Substitutions in a minibinder against an HTH merR-type domain-containing protein

Target, the HTH merR-type domain-containing protein: MRIGELSKETGVSERALRHYEEKGLLPSKRLANGYRDFDGSAIEKVELIQMYLQIGLNLEETERMLRCLEIEPHLYENPCSSILALYEDKLDEVTKQITLLSNIQTNLQKHVSLLKQAKEKG

Starting binder: DPSEESAEELAKILVDMVKPPKDAKIALKKHLIALFKDPDEDATEETADFLEEAGDDFFFYFSQSQLELFIIVFRNMGVPQRVISFFERALELM

Computed backbone of the complex, before any changes:
Amino acid sequence: MRIGELSKETGVSERALRHYEEKGLLPSKRLANGYRDFDGSAIEKVELIQMYLQIGLNLEETERMLRCLEIEPHLYENPCSSILALYEDKLDEVTKQITLLSNIQTNLQKHVSLLKQAKEKG
Amino acid sequence: DPSEESAEELAKILVDMVKPPKDAKIALKKHLIALFKDPDEDATEETADFLEEAGDDFFFYFSQSQLELFIIVFRNMGVPQRVISFFERALELM
Repeated sequence: MRIGELSKETGVSERALRHYEEKGLLPSKRLANGYRDFDGSAIEKVELIQMYLQIGLNLEETERMLRCLEIEPHLYENPCSSILALYEDKLDEVTKQITLLSNIQTNLQKHVSLLKQAKEKG
Repeated sequence: DPSEESAEELAKILVDMVKPPKDAKIALKKHLIALFKDPDEDATEETADFLEEAGDDFFFYFSQSQLELFIIVFRNMGVPQRVISFFERALELM
């Protein structure tokens, strides 16, 4: 299928799809006329990429996950040791982001309170 | 200087959330400190040159939520659109 059809079927922009192909996440073939041609598995692969991005993986982590799935398609039945480590590292990273955002929230609450007190006085 | 300490702390917080190659991480932090202190034309140009040279491979290490957070902080800190546009473009490619 052509990139325009793949974009319509997945809801992913043609620019993003080209980026995935250029970075090696999404295989294609070049036809004699220079067009990209994607096989029948392309829709599923784009949906997997989108799923991993939605749970917070970056494109590098997503690429590693896709390679792991090529070796072991049934990850949750027979998880490779690198997949658990990847998820544990991501969970730790997200936990640190939540802590950082909580500290920012606390500081903003203090500043809002101080500004409200100043506004009432005068 | 409290304003320099605030710029350095904010840059550290943002940069510590992403895991690009070490040299690129150090360079990003340096540029963000300069921008957060004073987003003048020289700091903007140097940061834009760094991001252009780093290319799409640099943003391969950013998640969607990290890109969005960088954009929000940049707008709040008065960072010029020329720098913000690199992060917006990376977000469009995800």

All structures and binding effects here were computed, and none was tested experimentally.

1. The first mutant put Q66→H/L69→P into helix 5 of the starting binder, which could not be placed reliably on the target. The complex was predicted to form less readily, so the start remained the incumbent. With no credible pose for the mutant either, contacts offered no explanation, though proline may have disrupted the helix.

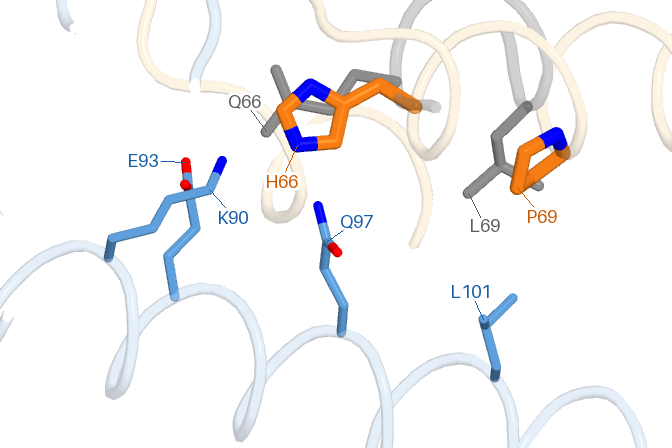
Q66→H/L69→P near target K90, E93, Q97 and L101, with old side chains gray, new ones orange and target residues blue. Throughout, dashed lines are the polar contacts of just the one model drawn; the text counts only contacts that most of the models share.

2. D1→S/Q64→R changed the N-terminus and helix 5, neither with assignable contacts. The pair strengthened the modelled interaction and was kept. The binder now had a defined pose, with R64 hydrogen-bonding to target Q50 and lying against target L53. S1 made no lasting contact, so arginine seemed the likelier contributor.

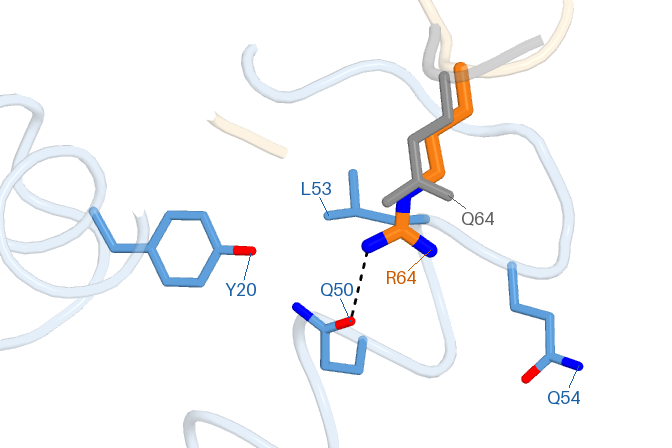
Q64→R with target Y20, Q50, L53 and Q54.

3. F60→T/Y61→W altered helix 4, where F60 lay against target K23, L25, L59 and E60, and Y61 contacted target N58 and E60. Afterwards the binder was expected to bind about as before, and the incumbent stayed. T60 lost target L25 but added a hydrogen bond to target E60. Both positions kept their backbone hydrogen bonds, perhaps explaining the tolerance.

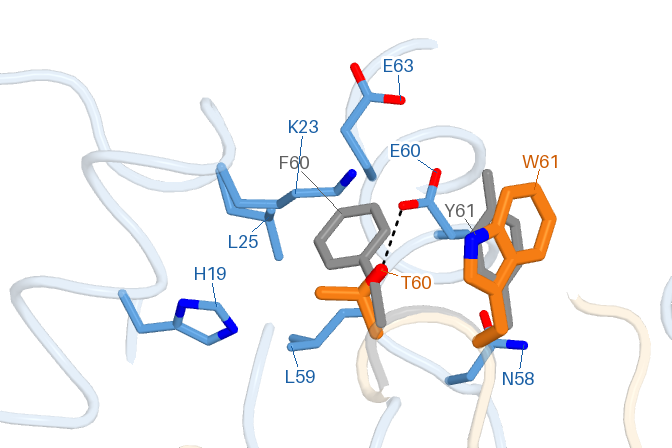
F60→T/Y61→W with target H19, K23, L25, N58, L59, E60 and E63.

4. E5→Y/N76→V replaced residues in the N-terminal loop and helix 5 that had no stable target contacts. Predicted binding improved greatly, and this became the incumbent. Y5 rested on target L100 and N103, V76 grazed target I104, and binder residues 1–3 gained hydrogen bonds along target N103 and N107. Covering this partly hydrophobic helix probably helped anchor the loop.

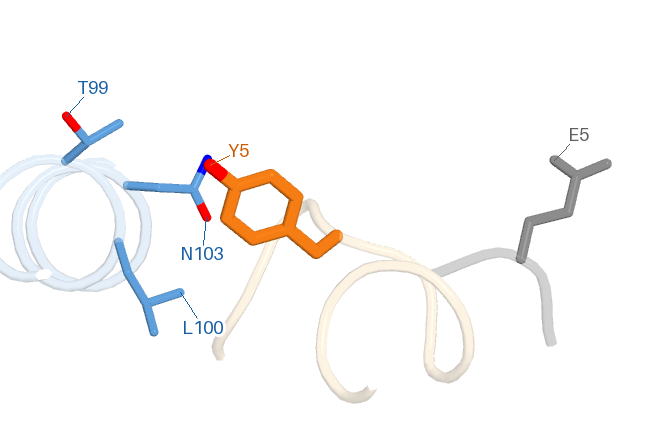
E5→Y with target T99, L100 and N103, the old binder superposed on the new pose.

5. Y5→W/V73→L/L93→V changed that tyrosine, a helix 5 valine skimming target L100 and I104, and a helix 6 leucine against target R15 and H19. The mutant's predicted grip was far looser. W5 shifted from target L100 toward I104, and binder P2 and S3 lost their hydrogen bonds, while L73 and V93 kept the same partners. The larger ring may have unsettled the loop.

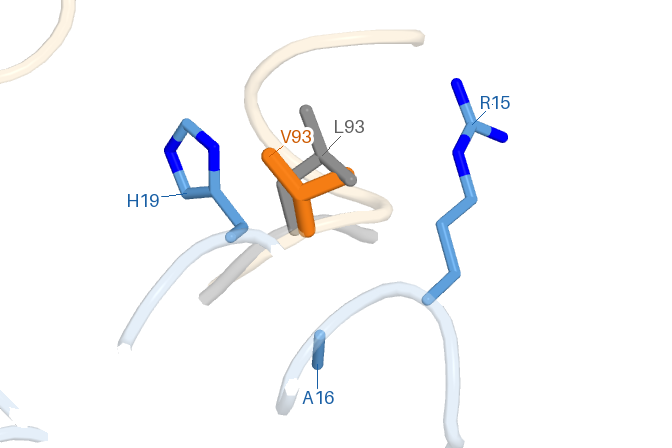
L93→V with target R15, A16 and H19.

6. E4→L/Y5→I replaced the same tyrosine and its neighbour E4, which touched target N107 and formed a salt bridge with target K110. The complex was expected to form less readily. The bridge vanished, I5 only brushed target L100, and binder residues 1–3 lost their hydrogen bonds, again suggesting a loosened loop.

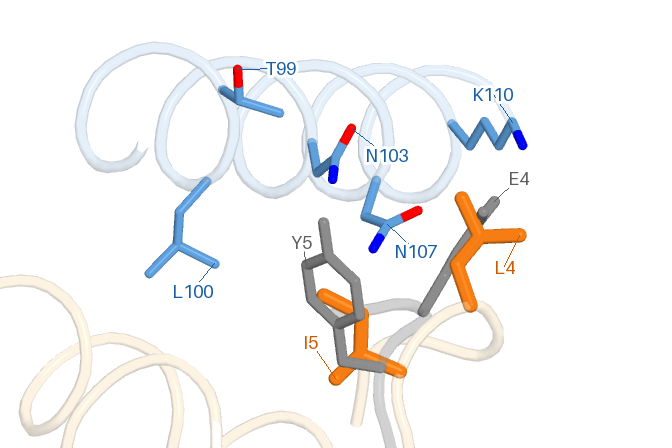
E4→L/Y5→I with target T99, L100, N103, N107 and K110.

7. E92→K/M94→F altered the C-terminus, where E92 paired with target R15 and M94 contacted target Y20, L53 and L59. The substitutions weakened the computed interaction. F94 retained only target L53, and K92 put a positive charge near target R15. Binder D56 took over the salt bridge, apparently without making up the losses.

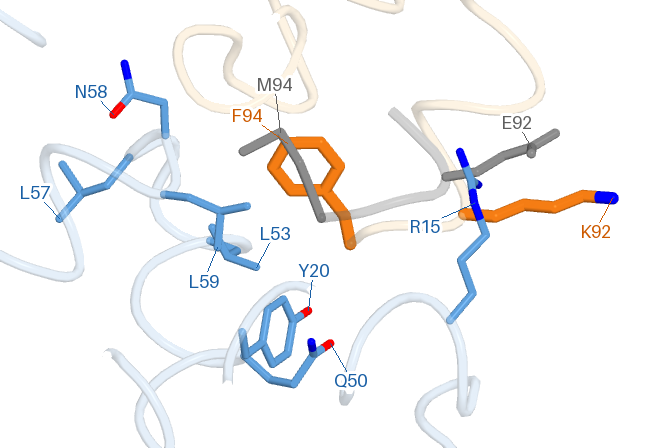
E92→K/M94→F with target R15, Y20, L53 and L59.

8. D57→E/Y61→Q/L93→Q replaced residues that respectively bridged to target K23, contacted target N58 and E60, and leaned on target R15 and H19. The binder was then predicted to bind much more loosely. E57 kept its bridge but approached the like-charged target E22, while both glutamines made only backbone hydrogen bonds. Lost packing and charge repulsion could both have contributed.

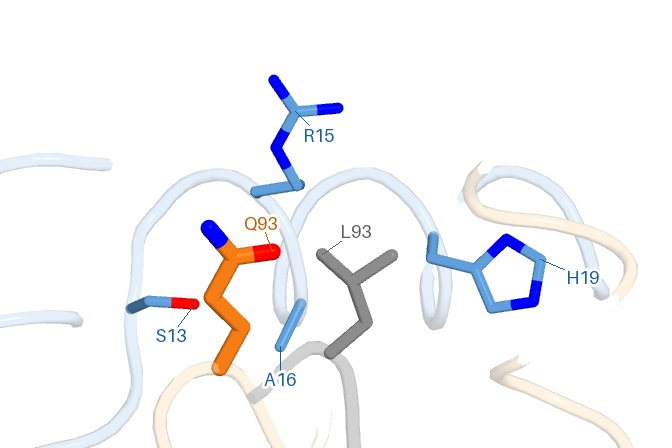
L93→Q with target S13, R15, A16 and H19.

9. F60→Y/M94→Q changed two residues that both rested against target L59. Predicted binding was weakened. Y60 gained a hydrogen bond to target E63 but lost target L25 and the backbone bond to target E60, while Q94 lost target L59. Reduced hydrophobic contact at either site was a plausible cause.

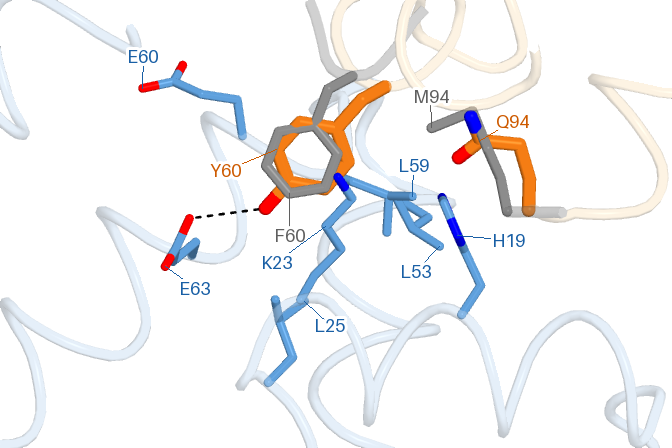
F60→Y/M94→Q with target K23, L25, L53, L59, E60 and E63.

10. E4→G/F60→D/L93→I replaced the partner of target K110, the ring beside target K23 and L25, and the leucine on target R15 and H19. The modelled grip was tighter, and all three were carried forward. D60 formed a salt bridge with target K23, in place of binder D57, and hydrogen-bonded to target H19. I93 also reached target A16, while G4 merely grazed target N107. The gains may have outweighed the lost bridges and D60's proximity to target E60.

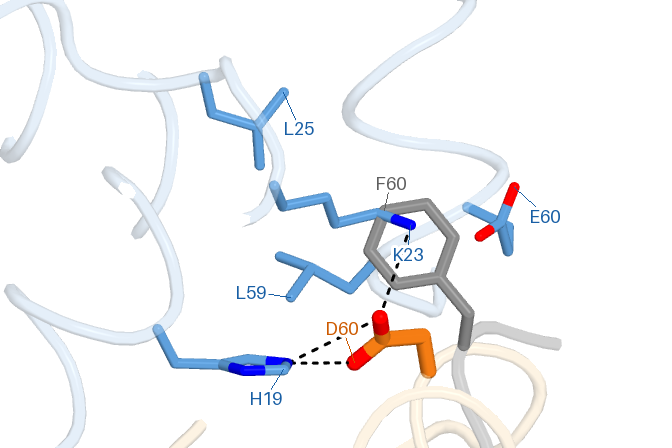
F60→D with target H19, K23, L25, L59 and E60.

11. D60→Y/I93→L exchanged the aspartate on target H19 and K23 and the isoleucine on target R15, A16 and H19. The complex was predicted to form more readily, making this the incumbent. Y60 reached target L25 and hydrogen-bonded to target E63, binder D57 regained target K23, and L93 gave up target A16. Removing a negative charge beside target E60 plausibly helped, though the leucine could also have mattered.

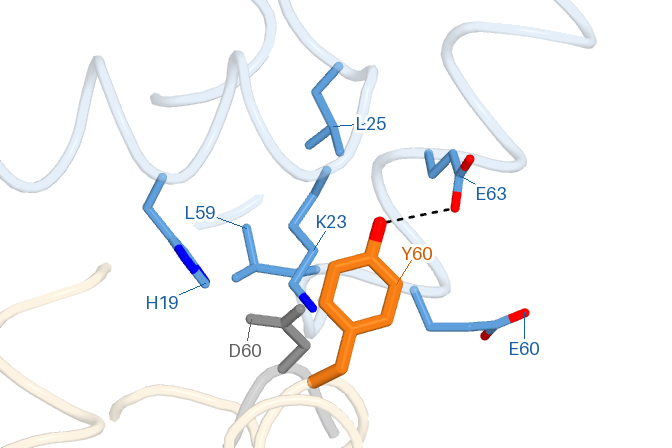
D60→Y with target H19, K23, L25, L59, E60 and E63.

12. M17→I/Y60→F/S63→T changed that tyrosine, a helix 1 methionine on target K96 and Q97, and a loop serine lightly touching target G56, L57, N58 and E93. Together they greatly weakened the modelled interaction. I17 kept its partners, F60 lost the bond to target E63, and T63 pressed against the target loop. The missing hydroxyl or crowding at position 63 may have been responsible.

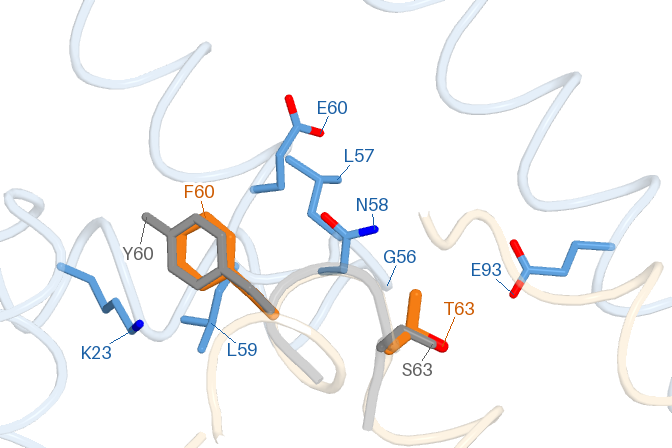
Y60→F/S63→T with target K23, G56, L57, N58, L59, E60 and E93.

13. D56→Q/Y61→S/M94→F replaced residues lying against target H19 and E60, and the terminal methionine, which had a backbone bond to target Y20. Afterwards the binder was expected to bind more loosely. Q56 added a hydrogen bond to target R15, but S61 lost target E60 and F94 traded target Y20 for L53. Those losses presumably dominated.

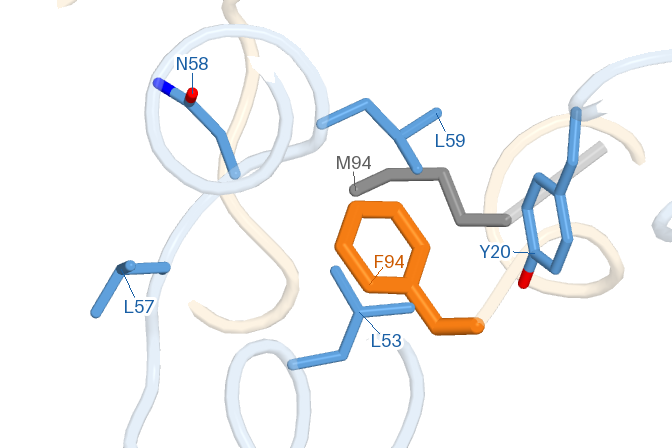
M94→F with target Y20, L53, L57, N58 and L59.

14. V76→A/L93→I changed the valine now resting on target I104 and the leucine on target R15 and H19. With these in the incumbent, computed binding was weakened. I93 kept both partners, whereas A76 had no stable contact, so the shorter side chain at 76 seemed the likelier cause.

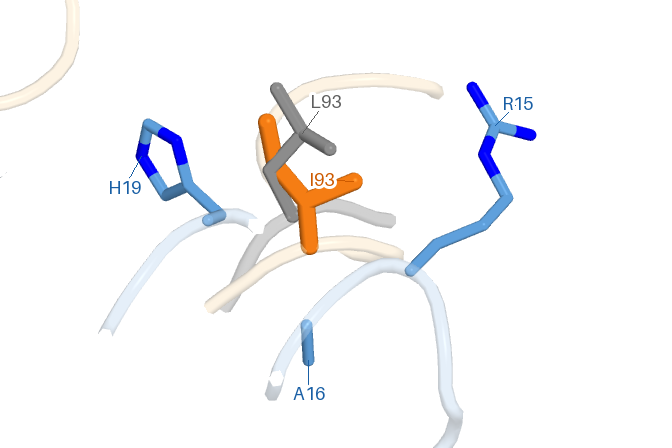
L93→I with target R15, A16 and H19.

15. S63→Y/L93→Y enlarged the serine beside the target's G56–N58 loop and the leucine on target R15 and H19. The predicted grip was much looser. Y63 reached target E61 and K90, and Y93 made hydrogen bonds to target R15 and Y20. These added contacts did not explain the result, though the rings may have been too bulky.

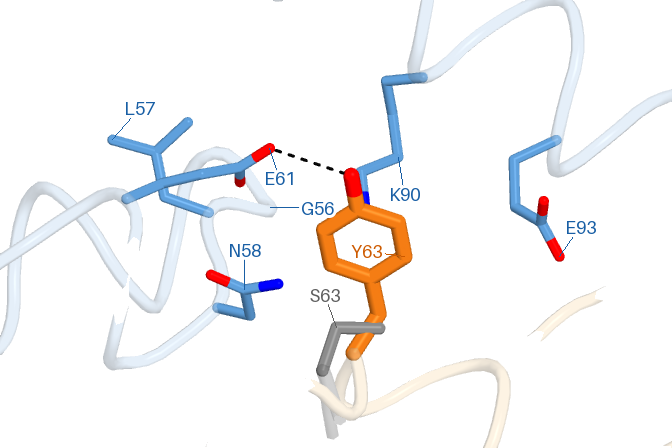
S63→Y with target G56, L57, N58, E61, K90 and E93.

16. M17→Y/Y60→Q replaced the methionine on target K96 and Q97 and the tyrosine spanning target K23, L25, L59, E60 and E63. The complex was expected to form less readily. Y17 and Q60 hydrogen-bonded to target K96 and K23, respectively. That probably failed to offset lost packing on target L25 and L59 and lost bonds to target E63 and Q97.

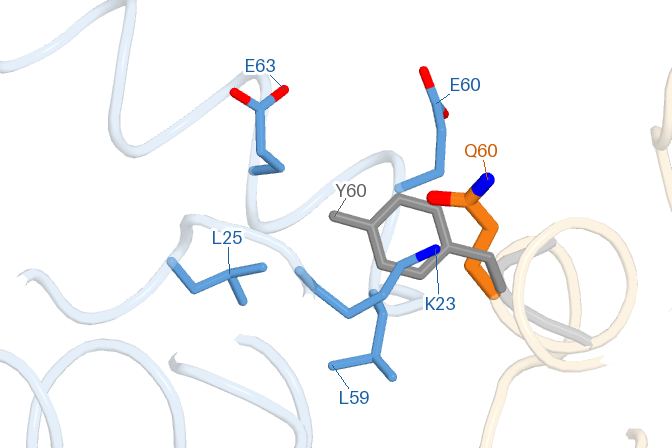
Y60→Q with target K23, L25, L59, E60 and E63.

17. S3→T/V76→L enlarged two residues that both touched target I104. The pair left the modelled interaction essentially unchanged, and the incumbent stayed. Both new side chains kept that contact, suggesting room for a little extra bulk.

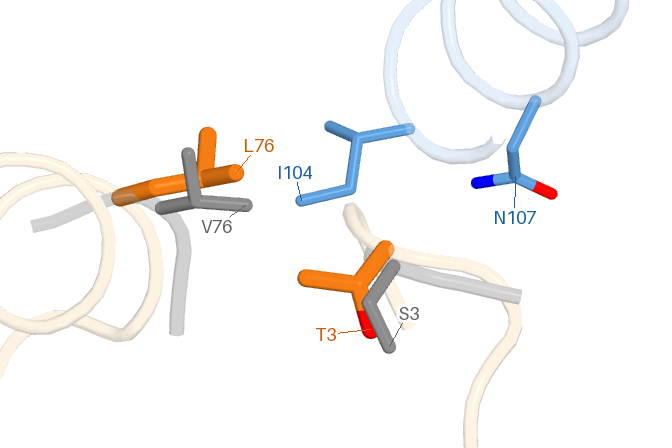
S3→T/V76→L with target I104 and N107.

The best design was mutant 11, which carried D1→S/E4→G/E5→Y/F60→Y/Q64→R/N76→V and was predicted to bind far better than the start.

Its sequence: SPSGYSAEELAKILVDMVKPPKDAKIALKKHLIALFKDPDEDATEETADFLEEAGDDFFYYFSRSQLELFIIVFRVMGVPQRVISFFERALELM

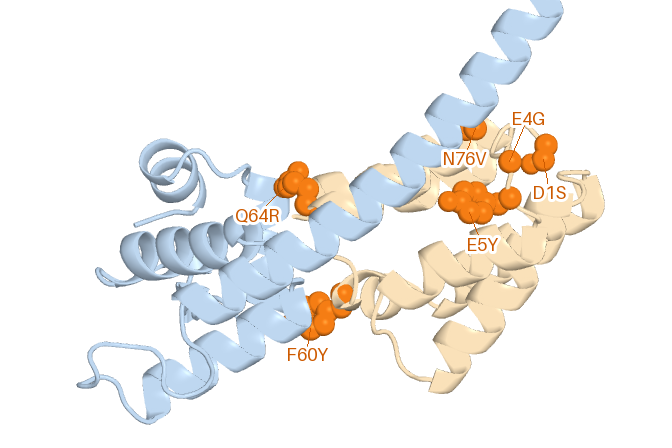
The final complex, with the target pale blue, the binder pale orange and side chains differing from the start as orange spheres.

Because substitutions always came in groups, preferences at single positions remained inferences. Along the target helix from K90 to N107, the predictions favored hydrophobic cover from binder Y5, I13, M17, L69 and a valine or leucine at 76, flanked by hydrogen bonds from the binder's N-terminus, S65 and Q66. Binder R64 arrived with the first defined pose but was not among the final contacts.

At target N58–E60, the models favored backbone hydrogen bonds from binder positions 60 and 61, with an aromatic side chain at 61 and a small one at 63. Position 60 accepted several residues, but tyrosine could combine packing with a bond to target E63. Target K23 and R15 were suited by the binder's acidic D57 and E92, target R15 and H19 by leucine at 93, and target Y20 by a backbone bond from M94. The predictions argued against combinations that put proline in helix 5, replaced Y5 or M94, reversed the charge at 92, enlarged 63, shortened 76, or placed valine, glutamine or tyrosine at 93.